# Designing a minibinder against a histidine kinase

The starting design is a helical minibinder of 74 residues. Its target is a histidine kinase from Hyphomicrobiales, possibly a single domain of that protein. All structures and binding effects described here are predicted by computation, and none has been measured in a laboratory.

Target sequence: MPGLLRPEDLKMISLDAETEEYNRERDLKKKKAQQDKELREAFMSRKVAEKALAIDRVNNAIRIAAQNGQHHLQVITFPSSYCSDGGRRINIADPEWPTTLTGFAKDAYEFYDTELRPLGYKLRAEIISFPGGMPGEVAMSLAW

Starting binder sequence: EEELWELLGIINRDFVSSGMRQLVSLFLFLADSDEEFDAFADALQELAEQYGPDDPEDFEDAFREYFIQWLRSR

Three of the binder's helices form most of the interface. In helix 1, L4 rests on target N60, while W5 and L8 rest on target I64. Helix 2 lies along the target strand containing I76 and T77, placing L26 and F29 against target F104. In helix 4, F67, I68 and L71 cover a patch around target L39 and A42, bordered by salt bridges to target K31, K32, D36 and E38.

Each design below is made from, and compared with, the working design, meaning the best one so far. Residues belong to the binder unless marked as the target's.

## Design 1: L8→I, L71→R and R72→A

L8 packs against target I64. Near the end of helix 4, L71 packs against target A42 and R72 forms a salt bridge with target E38.

Predicted affinity decreases sharply, and the starting design is kept. The complex cannot be modelled reliably, so the new contacts are unknown. Putting a charge on a nonpolar contact, removing a salt bridge and introducing a β-branched residue into a helix could each be costly, but their effects cannot be separated here.

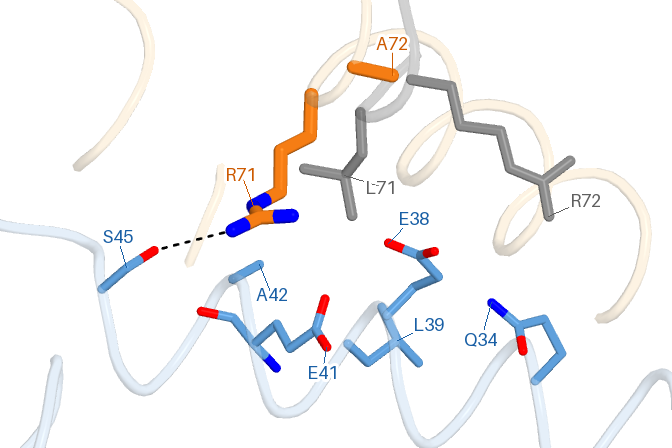
L71→R and R72→A near target E38, L39 and A42, with old side chains in gray, new ones in orange and target residues in blue. Each close-up shows one of several predicted models, with close polar atoms joined by dashes; the text follows the consensus of the predictions, so the two can differ.

## Design 2: F37→L

F37, in helix 3, has no consistent contact with the target.

Predicted affinity is essentially unchanged, and the replacement is not kept. The smaller leucine only grazes target R57, probably too lightly to matter in this setting.

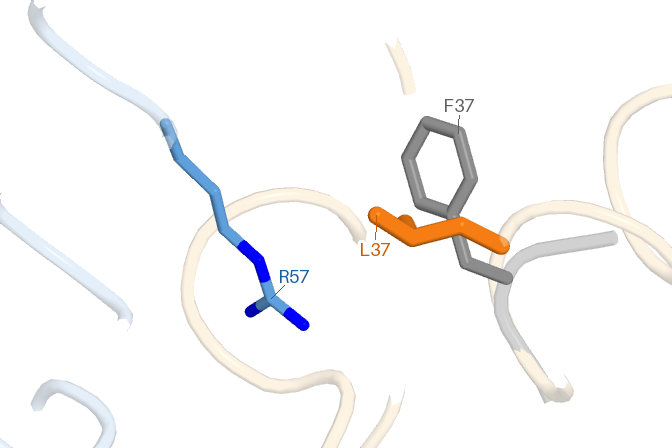
F37→L beside target R57.

## Design 3: W5→F

W5 lays its indole ring against target I64.

This design is expected to bind about as well as the starting design, which stays in place. Phenylalanine packs on the same isoleucine, suggesting that the smaller ring supplies enough nonpolar surface.

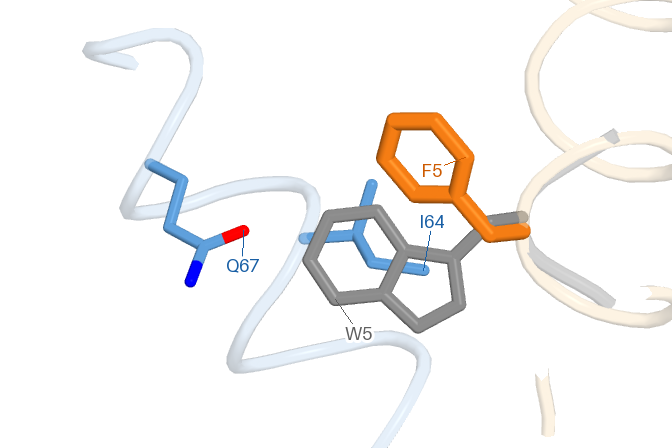
W5→F with target I64 and Q67.

## Design 4: D32→R

D32, in the loop after helix 2, lightly brushes target A49 and L53.

Reversing its charge leaves predicted affinity much the same, so the aspartate stays. R32 only skims target L53, while F29 gains a contact with target V48. Neither side chain at position 32 forms a salt bridge with the target, which may explain the indifference to charge.

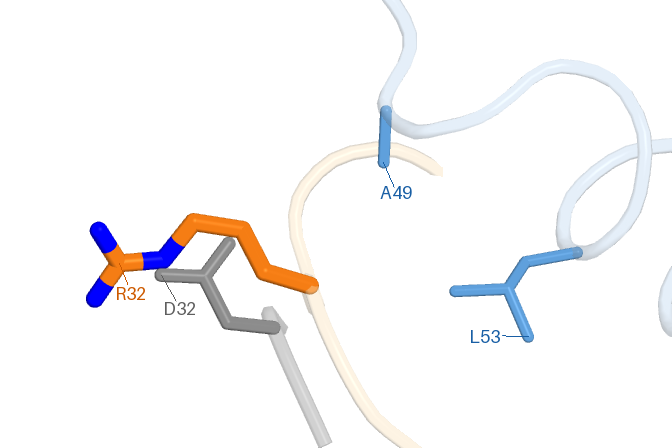
D32→R near target A49 and L53.

## Design 5: Q22→G

Q22, in helix 2, packs against target T77, F78 and P79 and makes a backbone hydrogen bond to target T77.

Predicted affinity holds roughly level, and the replacement is not adopted. Glycine loses the packing but keeps the hydrogen bond. The glutamine side chain therefore seems to contribute less than its contacts would suggest.

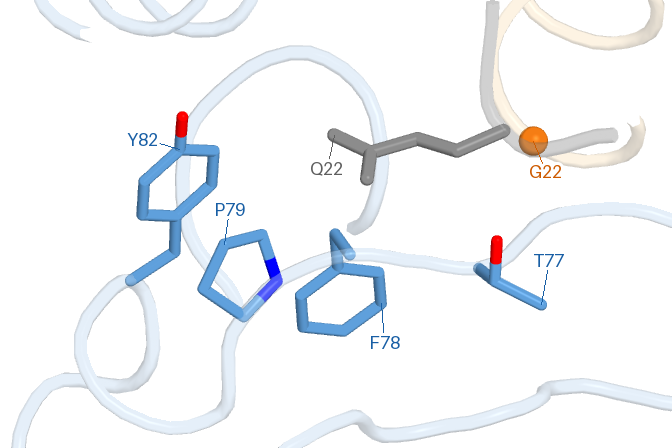
Q22→G alongside target T77, F78, P79 and Y82.

## Design 6: R21→K, Q22→A and I68→F

R21 grazes target Q74 and T77, and Q22 lies over target T77 to P79. In helix 4, I68 packs against target Q35, E38 and L39.

The combination is expected to be a weaker binder and is set aside. K21 brushes only target Q74, and A22 packs on target T77 without the backbone hydrogen bond. F68 keeps the isoleucine's partners, but nearby E65 loses its hydrogen bond to target Q35. Either lost bond could contribute, and this design alone cannot assign the cause.

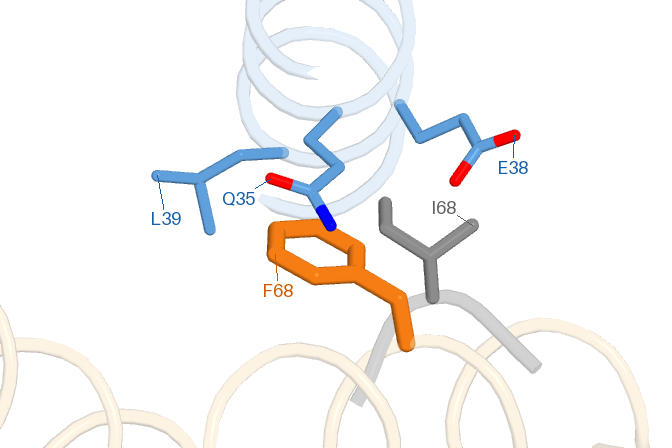
I68→F against target Q35, E38 and L39.

## Design 7: W5→F, I11→K and F37→L

W5 packs on target I64. Neither I11, in the loop after helix 1, nor F37 touches the target consistently.

Predicted affinity increases, and this becomes the working design, with all three replacements carried forward. L37 now packs against target R57. F5 and K11 make no lasting target contact, but E3 gains packing against target I64, A65 and L73, suggesting that helix 1 has settled into a different position.

W5→F and F37→L each made little difference alone. The gain may come from I11→K or from the combination, but the lysine has not been tested by itself.

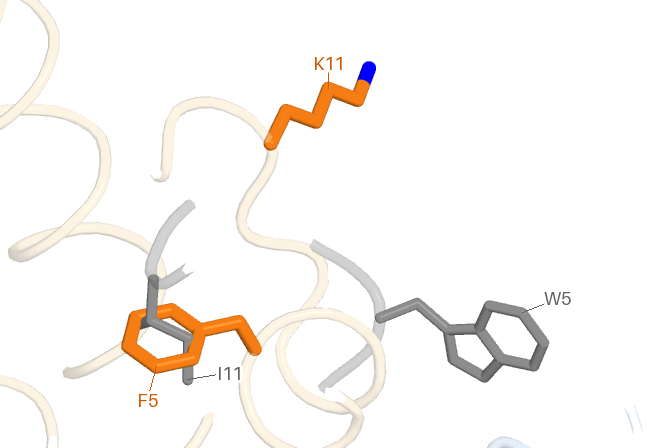
W5→F and I11→K, with the old binder laid onto the new pose and no target residue close enough to be drawn.

## Design 8: L7→V, D34→L and F67→W

In the working design, L7 packs on target N60 and I64. D34, in helix 3, forms a salt bridge with target R57, and F67 packs on target L39.

This design is expected to be a much weaker binder and is discarded. No dependable model of its complex emerges. Valine is shorter than leucine and less suited to a helix, leucine cannot form a salt bridge, and tryptophan needs more room than phenylalanine. Any of these could be responsible.

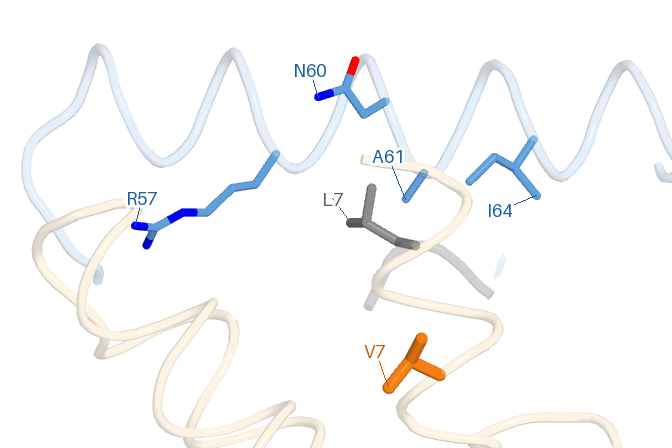
L7→V near target R57, N60, A61 and I64, with the variant laid onto the earlier design's pose.

## Design 9: G19→E

G19, in helix 2, makes only glancing contact with target E137.

Predicted affinity decreases, so the glycine stays. The new carboxylate lies close to target D36, and repulsion between the two negative charges is a plausible cost. A new contact between F29 and target I76 does not appear to compensate.

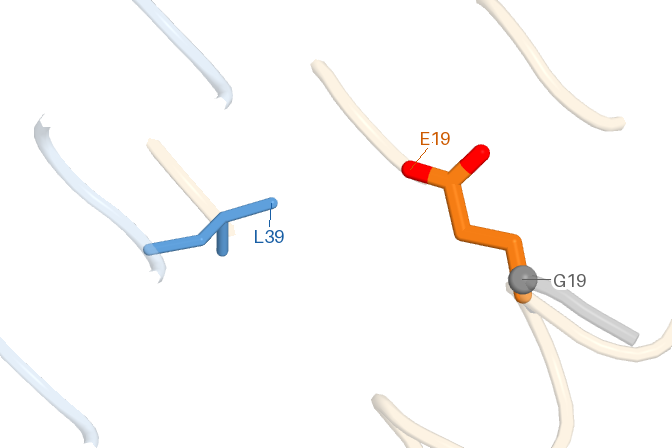
G19→E near target L39.

## Design 10: L4→N

L4 now sits at the edge of the interface, lightly touching target A61, L73, Q74 and V75.

The asparagine variant is expected to bind more weakly and is not kept. N4 grazes only target V75. Although E1 gains packing on target Q74 and F29 on target I76, L7 leaves target I64, and both S33 and D34 lose their polar bonds to target R57. The leucine may help position helix 1, a role for which a small polar residue with low helix propensity is poorly suited.

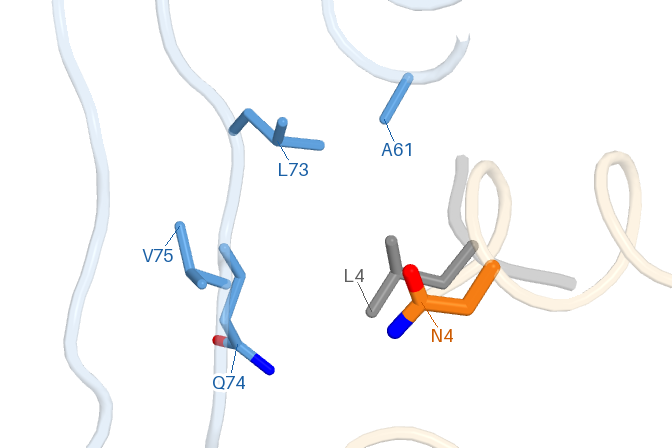
L4→N with target A61, L73, Q74 and V75.

## Design 11: L7→D

L7 packs against N60 and I64 on a target helix.

With aspartate here, predicted affinity decreases, and the working design is unchanged. D7 has no stable target contact. E3 also loses target A65 and L73, and E6 loses target I64, although L26 gains target F43 and F29 gains target I76. A short, charged side chain is costly to bury against isoleucine, which probably loosens this part of helix 1.

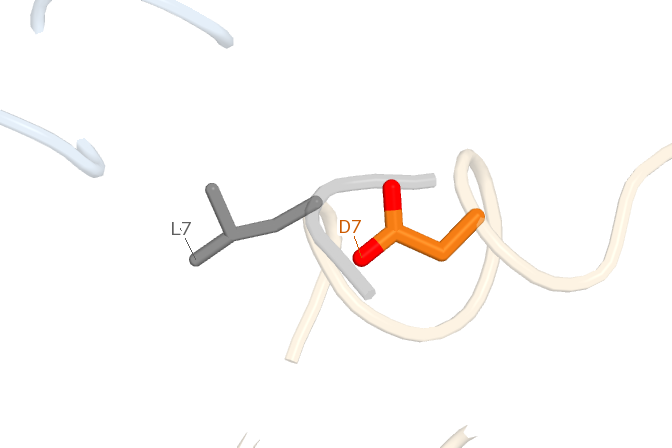
L7→D, with the old binder laid onto the new pose and no target residue close enough to be drawn.

## Design 12: Q22→N, L26→Y and D32→L

Q22 packs on target T77, F78 and P79, and L26 packs on target F104. D32 lightly touches target L53 and R57.

Predicted affinity decreases greatly, and none of the replacements is kept. N22 hydrogen-bonds to target T77 and E137. Y26 packs on target L73 and V75 instead of target F104, and L32 makes a backbone hydrogen bond to target R57. F29 and L30 also gain backbone bonds, while E6, S18 and L28 lose hydrogen bonds to the target.

Helix 2 appears to have moved, perhaps to accommodate the bulky tyrosine, though no replacement is isolated here. New hydrogen bonds do not guarantee a better predicted fit.

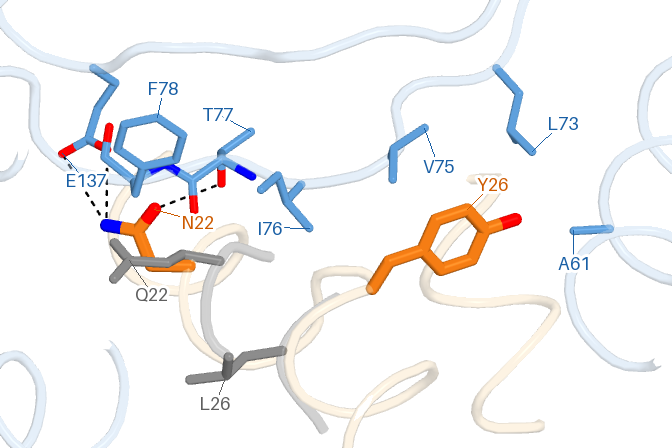
Q22→N and L26→Y among target L73, V75, I76, T77, F78 and E137.

## Design 13: F67→Y

F67 presents its ring to target L39.

Adding a hydroxyl has little effect on predicted affinity, and phenylalanine is retained. Y67 packs on the same leucine, probably because the ring's shape is preserved. Elsewhere, L26 and F29 gain packing on target F43 and I76 respectively, while E6 and S18 lose hydrogen bonds to target N68 and E137.

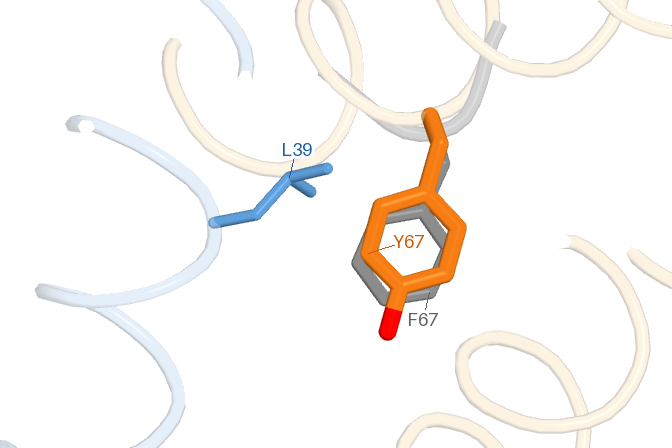
F67→Y against target L39.

## Design 14: L30→S

L30, at the end of helix 2, packs against target F104 and against R46 in a target loop.

The serine variant is expected to be a stronger binder and becomes the working design. S30 keeps both contacts and adds hydrogen bonds to target R46 through its backbone and side chain. L26 gains packing on target F43 and R46, and F29 on target R57. In exchange, F29 leaves target F104 and S18 loses its bond to target E137.

A small hydroxyl-bearing residue seems to suit this polar loop, both bonding to it and allowing the neighboring helix turn to approach.

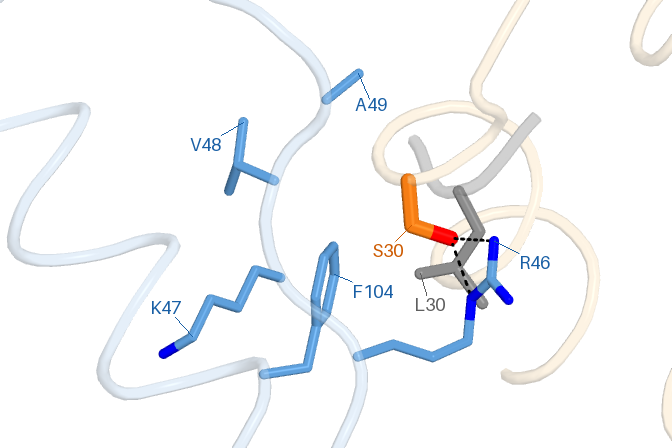
L30→S beside target R46, K47, V48, A49 and F104.

## Design 15: I68→F

I68 packs against target Q35, E38 and L39. Its replacement, previously part of design 6, is now made alone.

Predicted affinity decreases, so isoleucine stays. F68 touches the same residues, but E65 again loses its hydrogen bond to target Q35. Q22 trades target P79 for target L39, and L26 loses target F43. The larger ring probably disturbs the seating of helix 4, and may also account for part of the decrease in design 6.

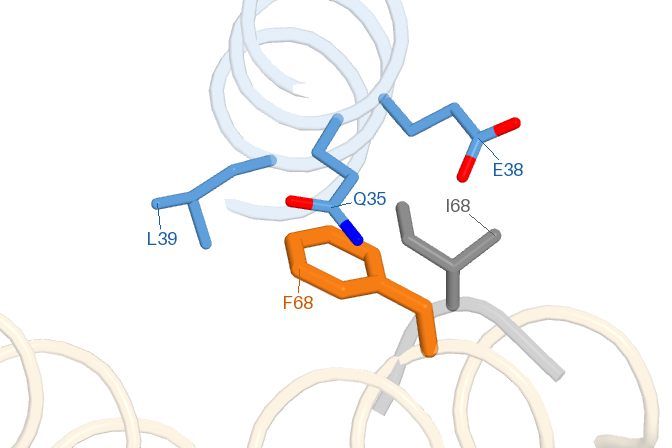
I68→F with target Q35, E38 and L39.

## Design 16: G19→E, Q22→G and F29→W

G19 has no consistent target contact. Q22 packs on target T77 to P79 and hydrogen-bonds to target T77 and E137. F29 packs on target R57, V58 and V75, and its backbone bonds to that of target A49.

Predicted affinity stays about the same, and the replacements are not adopted. E19 again lies near target D36, and G22 keeps only the backbone bond to target T77. W29 preserves the phenylalanine's contacts, reaches target F104 and hydrogen-bonds to the backbone of target V75. Elsewhere, L28 and S30 lose some packing, and D34 approaches the like-charged target D56.

Because G19→E alone lowered predicted affinity, the tryptophan may be offsetting a penalty, or the loss of the Q22 side chain may ease it. The combination cannot distinguish these possibilities.

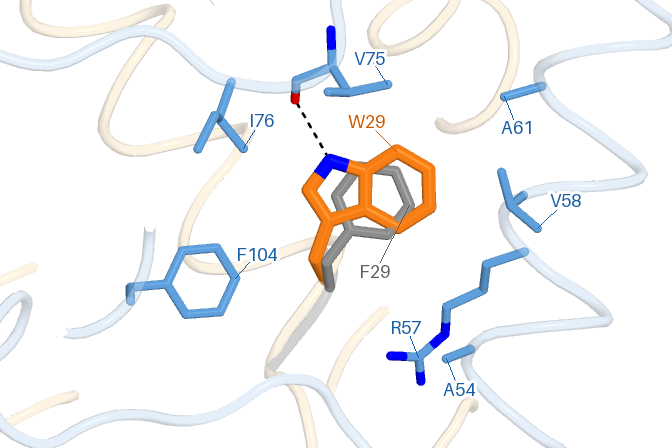
F29→W among target R57, V58, V75, I76 and F104.

## The final design

Design 14 is the best overall. It carries W5→F, I11→K, L30→S and F37→L and is expected to be a much stronger binder than the starting design. Its interface is modelled with confidence.

Final binder sequence: EEELFELLGIKNRDFVSSGMRQLVSLFLFSADSDEELDAFADALQELAEQYGPDDPEDFEDAFREYFIQWLRSR

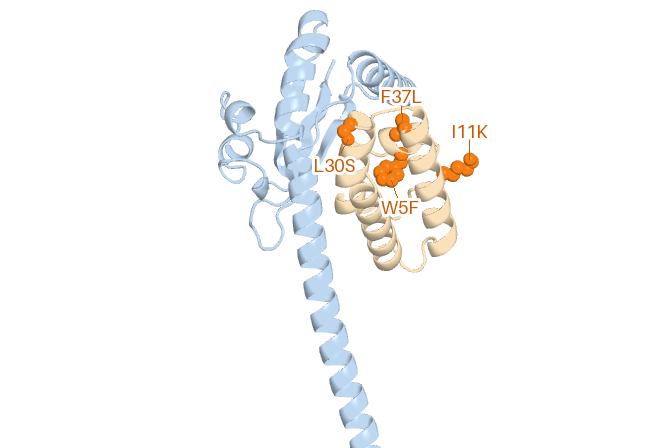
The whole final complex, with the target in pale blue, the binder in pale orange and the side chains that differ from the start as orange spheres.

## What this target wants from a binder

The predictions favor a nonpolar core with well-placed polar groups at its edges. In helix 1, they favor leucine at position 7 against target N60, A61 and I64, with another leucine at position 4. In helix 2, L26 covers target F43 and F104, and an aromatic residue at position 29 lies against target R57, V58 and V75. At position 30, serine is preferred to leucine and hydrogen-bonds to target R46.

Target R57 is a hub in the final model, receiving backbone hydrogen bonds from L28, A31 and S33, a salt bridge from D34 and packing from L37. In helix 4, the predictions favor phenylalanine or tyrosine at position 67 and isoleucine at position 68, both against target L39, with L71 on target A42. The flanking D61, R64, E65 and R72 pair with target K32, D36, K31 and E38 respectively, though none was tested alone.

There is some latitude: position 22 tolerates glycine, and position 32 tolerates a charge reversal. The predictions argue against asparagine at position 4, aspartate at position 7, phenylalanine at position 68 and, on its own, glutamate at position 19 near target D36. Changing several interface residues at once also calls for caution, since all the largest predicted losses come from such combinations.